# Designing a minibinder against a Filifactor acetyltransferase

The target was a GNAT family acetyltransferase from Filifactor: MVLFGKYVKLSPMQLEDVEKMISWERHEDILFADYNFPPWSAKEQKKWFLSKTSGTKQCFSIFDREGVLIGYISLRKVNPLLKTGEIGILLRPSAIGKKYGRDALRTFLKWATESEKFRKLKLTVARYNDRAIACYQSVGFVLKRKFFDYCYNDQIVPFEIEGWEKIAPYFKYSGSHLFVQYYEMQIHRDNIRYGA

The starting minibinder was: MIIKQEAVIVRDPDGTQLADVFLAKTAKSPDVVHGHLALTDLSGKPSAAFASFKNADELRAYLAGNSDEVRDKVVALFERVAS

This is the structural model for those sequences.
Amino acid sequence: MVLFGKYVKLSPMQLEDVEKMISWERHEDILFADYNFPPWSAKEQKKWFLSKTSGTKQCFSIFDREGVLIGYISLRKVNPLLKTGEIGILLRPSAIGKKYGRDALRTFLKWATESEKFRKLKLTVARYNDRAIACYQSVGFVLKRKFFDYCYNDQIVPFEIEGWEKIAPYFKYSGSHLFVQYYEMQIHRDNIRYGA
Amino acid sequence: MIIKQEAVIVRDPDGTQLADVFLAKTAKSPDVVHGHLALTDLSGKPSAAFASFKNADELRAYLAGNSDEVRDKVVALFERVAS
């Protein structure tokens, strides 16, 4: 099944898409290094792909109008009785800031709520990812809770880097361990904003 | 009494959890590292279990079904706790 947005096309992820995504340009900002793919072997790529599409899970590759692979949306933690699930979304670095993320989310949510009858969907996002949070809010996601989780990127030293004063409050030490704040955001099917 | 503890979470690029591991060394068992390991193996199957490890080789064997990234990060965690 192929889903058409204003700027993007969503189609079921294929194994061949995984190899392409691993070859993408990388985030150079250490705050976003976790969005870079690890150097998975072909065997690991296949297993990761199967894990994204097994059971009730679904995964859509995101293409721009020229057919370029620019991201994906995953659906996981599906509760078929409650009609709830969790999504993850990833865009390649060069596709960020071009309305592709918002369009892909709206396209996916229309399918998820109208065709698959989902009632609510949720996601988590790091508090310092202002662009993503603003994008989710613009689609109709609302904050449901805040939580701290371990930060394992040794390059993140938020209280020691000049220029990081705005985001430093989103981090804290507990003992010797650094934690970073996340938002859990949720959207109800009746509150999706499909644009003007 | 816990005398050293470490934790790690490993996620894929869209935030899907691949591992959530807590390791600790206690005064009663100073030669053994105890852990709670919530893992998603390479086939996508989740598991969660308590286990104990005398050395890094035992932990590597326990993680044989996981990716190199998960195994490397969790073994590094063990080395910090065991030292």

All structures and effects on binding described here came from computer prediction, not from laboratory measurement.

1. We begin with the binder mutations V8→I and D14→E, which together scored far below the starting design. The calculation could no longer place the binder reliably. Binder D14, in a loop, had formed salt bridges to target K52 and R76 and hydrogen bonds to target Y72 and S74. Glutamate keeps the charge but reaches further, which may have strained that network, although V8 changed too. The starting design remained the running best.

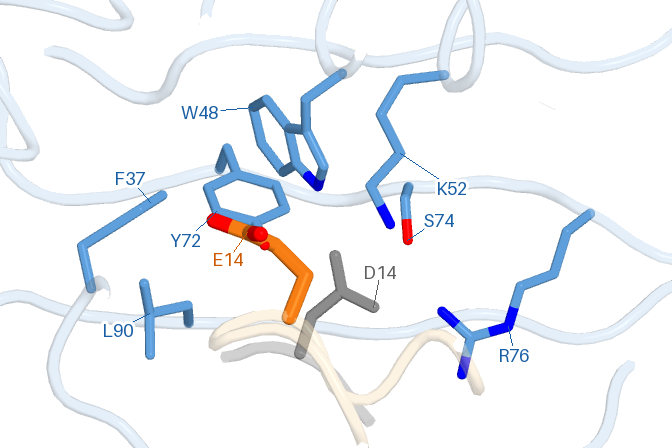
D14→E laid onto the earlier pose near target K52, Y72, S74 and R76, with the old side chain gray, the new one orange and target residues blue. Only one of the repeated predictions is pictured each time, with dashes for its possible hydrogen bonds; the text counts only contacts that most of the models share.

2. Q5→K with V8→I, both in the binder's first strand, scored level with the running best and was not kept. Position 5 only grazed target H177 either way. I8 still rested against target Y152, though without valine's backbone hydrogen bond. This tolerance of isoleucine points to D14→E as the likelier problem in design 1.

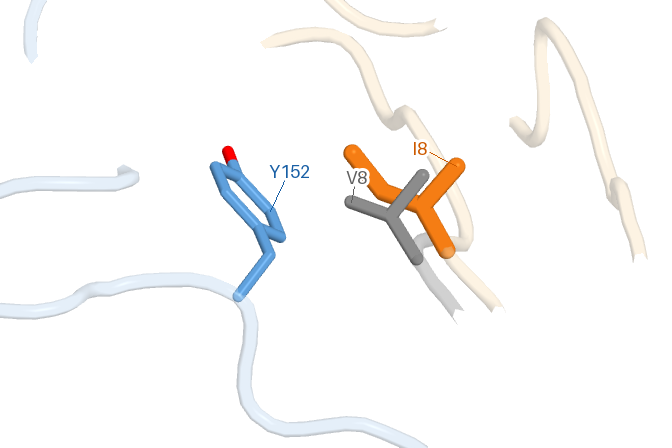
V8→I beside target Y152.

3. With Q17→E and N66→D, predicted binding was stronger, and this design became the running best. Neither loop position had held a lasting contact before, and afterwards E17 merely brushed target K77. The contacts do not explain the gain, though added negative charge may suit a site rich in lysine and arginine.

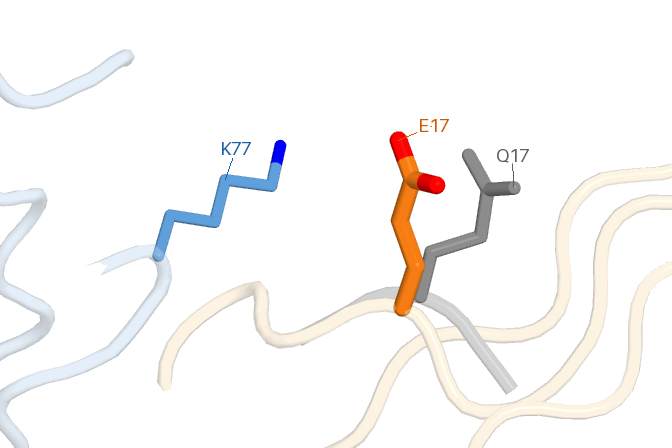
Q17→E near target K77.

4. The calculation strongly disfavored D12→E with S67→Y, and gave no dependable complex. Binder D12 had lain against target W48, hydrogen bonded to it and formed a salt bridge with target K52. Binder S67 had touched target E44. Both loop residues grew, so either could have crowded the interface, and neither mutation was kept.

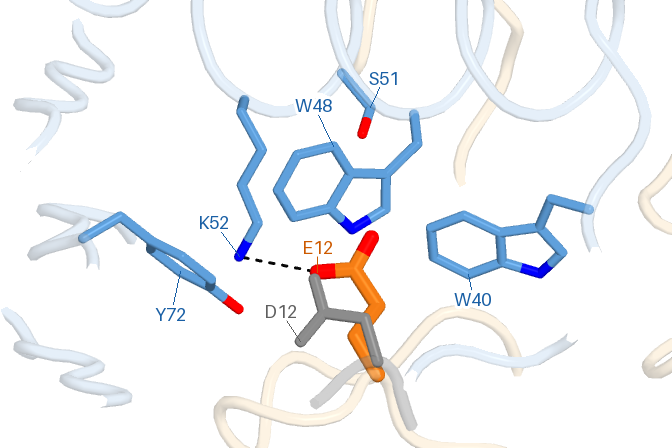
D12→E among target W40, W48, S51, K52 and Y72.

5. D12→N with L42→F also scored far below the running best, leaving the binder's position uncertain. Asparagine is about the size of aspartate but lacks the charge for a salt bridge to target K52. Phenylalanine meanwhile put a ring where binder L42 had leaned on target K47. Their separate effects are unknown, and both were dropped.

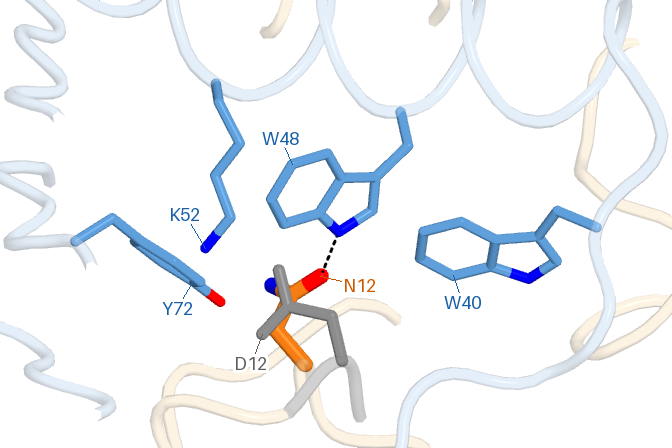
D12→N among target W40, W48, K52 and Y72.

6. For I9→Y with T16→F, predicted binding was much weaker, and no trustworthy arrangement emerged. Binder I9 had made a backbone hydrogen bond to target Y152, while binder T16 had hydrogen bonded to target K52 and R76. Phenylalanine has no hydroxyl to offer those charged groups, a plausible cost, though the added bulk at position 9 may also have mattered. Design 3 stayed the running best.

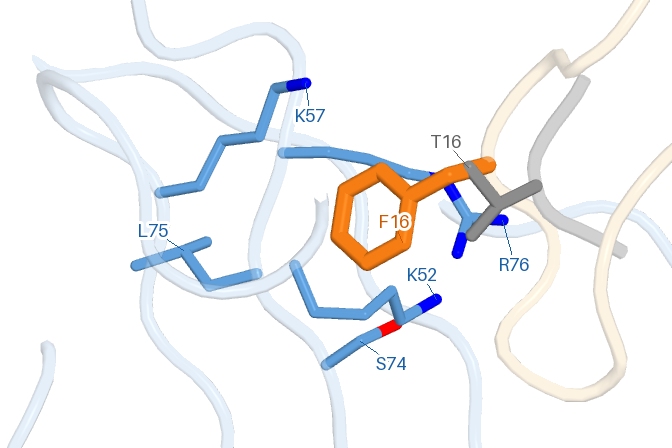
T16→F laid onto the earlier pose near target K52, K57, S74 and R76.

7. L42→K with S43→D scored far above the running best and replaced it. The new loop residues themselves did little that was visible. K42 only skimmed target K47 and L50, where leucine had pressed against K47, and D43 traded a faint contact with target S54 for one with L50. Nearby, however, binder T40 now settled against K47 and made a backbone hydrogen bond to it, while binder A7 lost its contact with target Y150. The pair may have helped by letting the strand that carries T40 sit better against the target's helix.

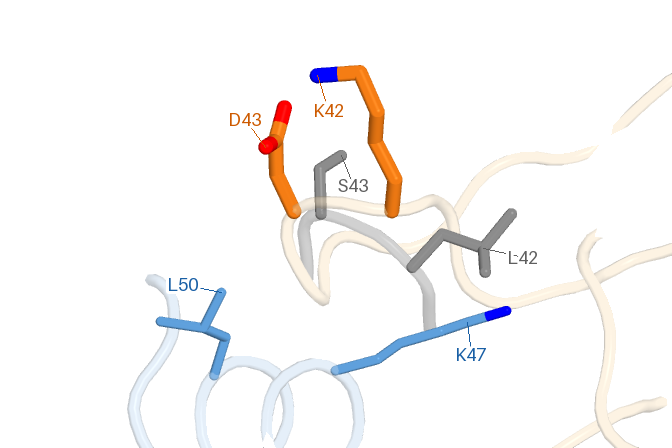
L42→K and S43→D near target K47 and L50.

8. D14→E with L18→M scored below the running best and was set aside. This time glutamate retained the salt bridges to target K52 and R76 and the hydrogen bonds to Y72 and S74. M18, in the binder's second strand, gained a firmer contact with target W40, but binder E17 now lay near the like charge of target D149. So glutamate could fit at position 14, perhaps with some strain, although the loss cannot be assigned to it alone.

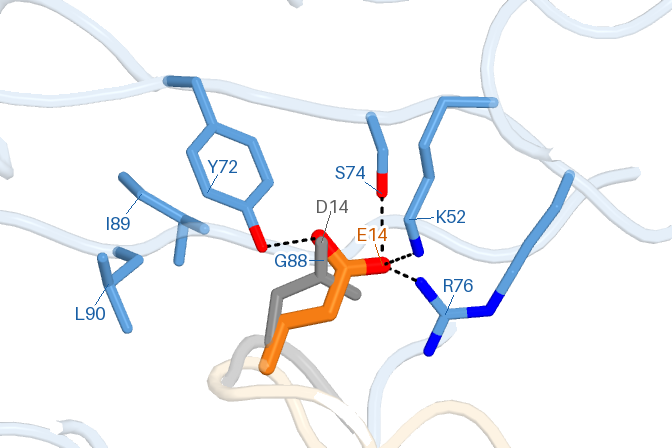
D14→E among target K52, Y72, S74, R76, G88 and L90.

9. The single mutation P13→V was strongly disfavored by the calculation, which found no reliable way to dock the binder. Proline had nestled against target Y35, F37 and L90. Valine is also hydrophobic, so that property was evidently not enough. Proline's ring probably both fitted this patch and shaped the loop that presents binder D12 and D14. It stayed in place.

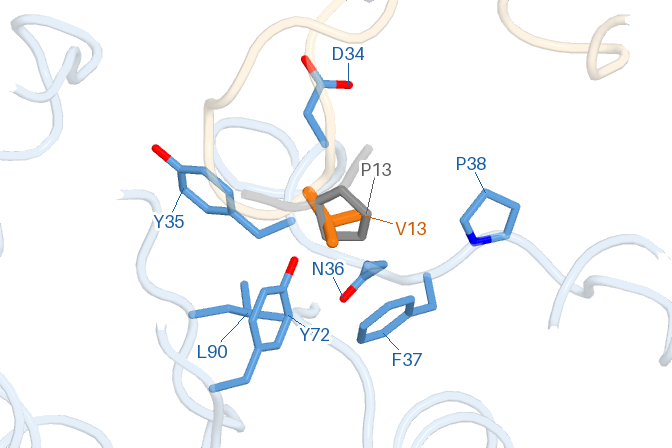
P13→V near target Y35, F37, P38 and L90.

10. D12→E with D41→I gave much weaker predicted binding, with no well-defined complex, and was discarded. Binder D41, in the third strand, had only a glancing contact with target K47, whereas D12 had engaged target W48 and K52. Glutamate at position 12 had now fared badly with different partners, suggesting that the acid's reach matters as well as its charge.

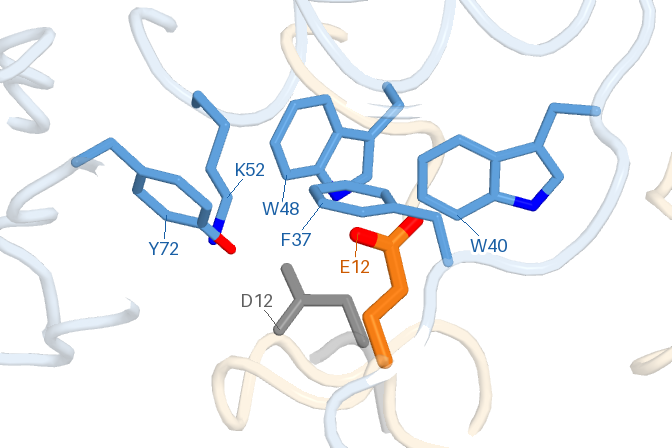
D12→E laid onto the earlier pose near target F37, W40, W48, K52 and Y72.

11. D14→L with D41→S scored far below the running best and was not kept. The binder moved to a different pose, in which neither new residue held on to the target. Leucine resembles aspartate in shape, but its side chain can form neither the salt bridges to target K52 and R76 nor the hydrogen bonds to Y72 and S74.

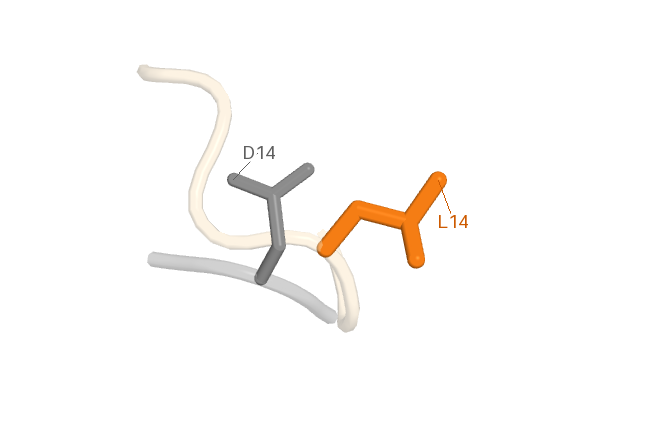
D14→L with the old binder laid onto the new pose, and no target residue close enough to draw.

12. Pairing D14→L with S67→I was likewise strongly disfavored and dropped. The pose again changed, the network around position 14 vanished, and binder position 67 lost touch with target E44. Since designs 11 and 12 shared only D14→L, the likeliest reading is that this aspartate anchored the binder.

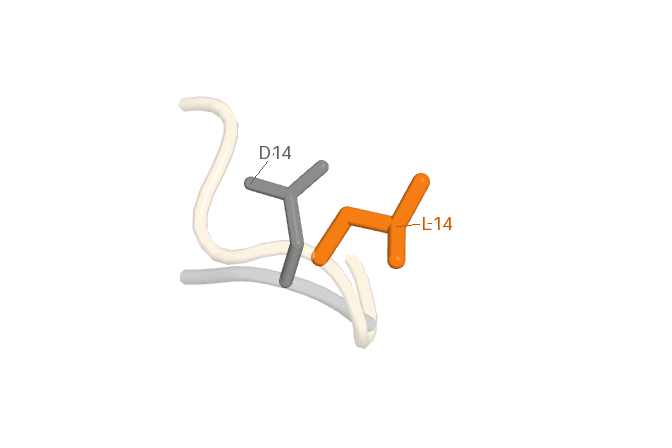
D14→L with the old binder overlaid on the new pose, and no target residue within drawing range.

13. K42→E left predicted binding essentially unchanged, so lysine stayed. Glutamate kept a faint contact with target L50 and lost the one with K47. Because reversing the charge made so little difference, the gain in design 7 probably did not depend on a positive charge here.

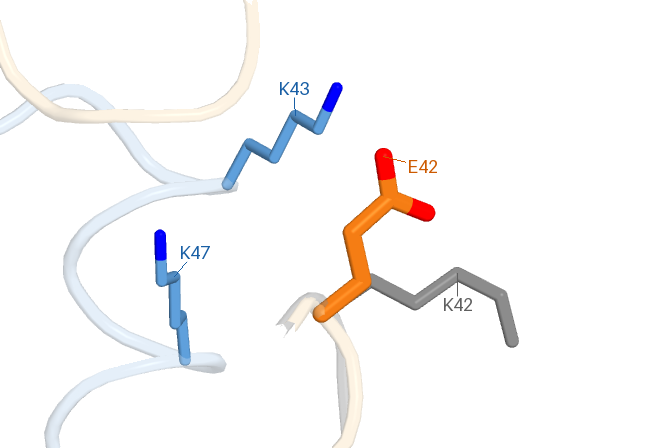
K42→E near target K43 and K47.

14. V8→S with E69→G scored below the running best and went no further. Serine exchanged valine's nonpolar contact with target Y152 for hydrogen bonds to target D149 and Y152. Glycine, in the binder's second helix, gave up the contact with target P38 and may have loosened that helix. Binder K73 and R80 newly reached target Y152 and H177, but the added contacts did not make up for the losses.

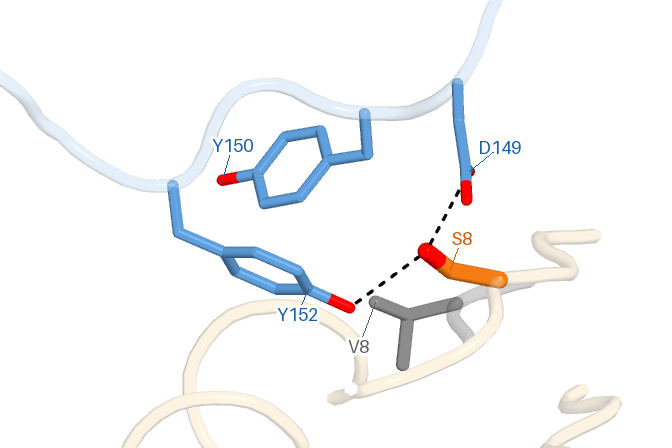
V8→S near target D149, Y150 and Y152, with the old binder laid onto the new pose.

15. With H36→Y and D66→N, predicted binding was far weaker, and the binder's placement became unreliable. In the running best, binder D66 formed a salt bridge to target K47, which asparagine cannot do. Yet the starting design had docked with N66. Binder H36 had no lasting target contact, so tyrosine there may have disturbed the binder's own fold. Both mutations were dropped.

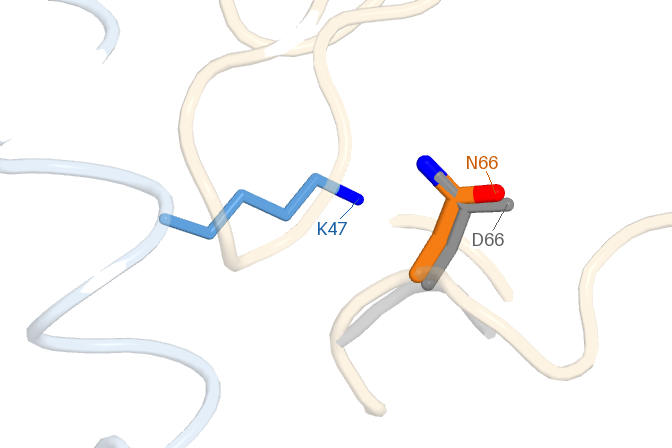
D66→N laid onto the earlier pose beside target K47.

16. The calculation disfavored D41→W with D66→Q, and design 7 remained the running best. Tryptophan made new contacts with target K47 and W48, but the salt bridge from position 66 disappeared, as did binder T40's hold on K47. The larger side chain seems not to have repaid what was lost around that lysine.

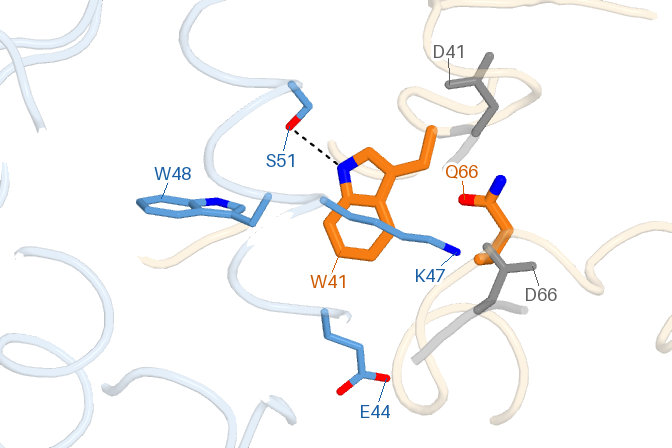
D41→W and D66→Q near target E44, K47, W48 and S51.

17. V8→Y on its own scored below the running best and was not kept. Tyrosine still lay against target Y152, and a backbone hydrogen bond appeared, so the contacts do not account for the decline. Given that isoleucine was tolerated, this position may prefer a compact, branched side chain.

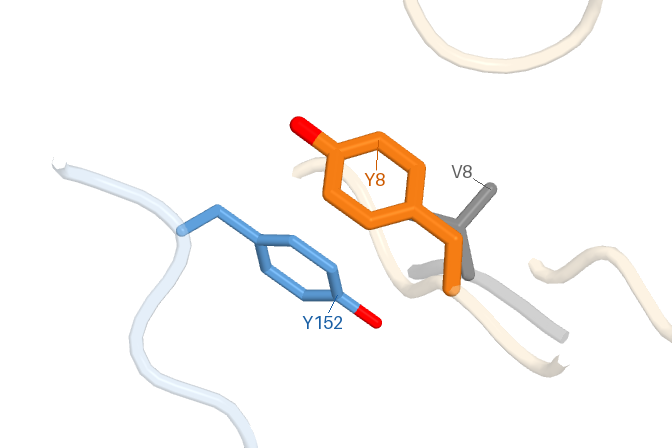
V8→Y beside target Y152.

18. T16→D gave stronger predicted binding and became the running best. Threonine had hydrogen bonded to target K52 and R76. Aspartate formed salt bridges with both, added one to target K57, and still lay against R76. With only this mutation made, the gain belongs to position 16, most likely because a small acid complements that positive cluster.

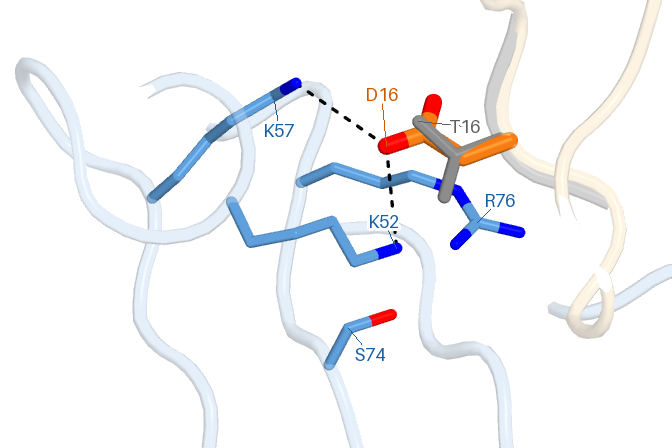
T16→D among target K52, K57, S74 and R76.

Design 18 was the best overall. It carried T16→D, Q17→E, L42→K, S43→D and N66→D, scored far above the start, and had a confidently predicted interface.

Its sequence was: MIIKQEAVIVRDPDGDELADVFLAKTAKSPDVVHGHLALTDKDGKPSAAFASFKNADELRAYLAGDSDEVRDKVVALFERVAS

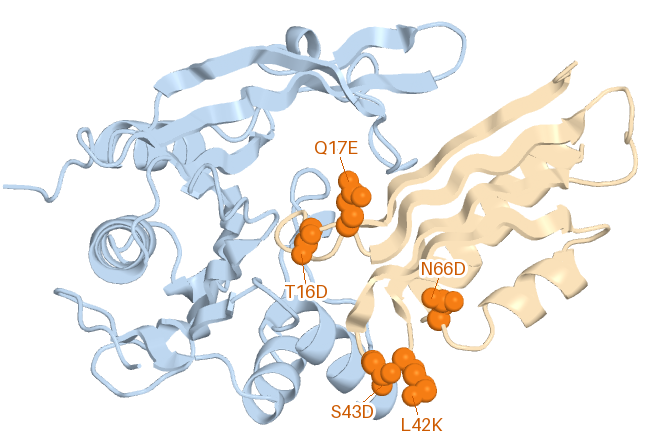
The final complex, with the target pale blue, the binder pale orange and the side chains that differ from the start as orange spheres.

So what does this target want? Above all, the predictions favor a binder loop with short acids around a proline: D12 against target W48 and K52, P13 against Y35, F37 and L90, D14 among K52, Y72, S74 and R76, and D16 facing K52, K57 and R76. They disfavored valine at position 13, and every design that lengthened or neutralized D12 or D14, or put an aromatic ring at 16, although those changes always came with a second mutation.

Around that loop, the predictions favor a compact hydrophobic residue at binder position 8 against target Y152. The final model also had binder A7 hydrogen bonding to Y152 through the backbone, and R11 pairing with target D149. Target K47 appears best served by an acid at binder position 66 and backbone hydrogen bonds from T40 and G65, with S67 and E69 resting nearby on target E44 and P38. Position 42 accepted either charge. Extra aromatic bulk never featured in a favored design, even when it added contacts.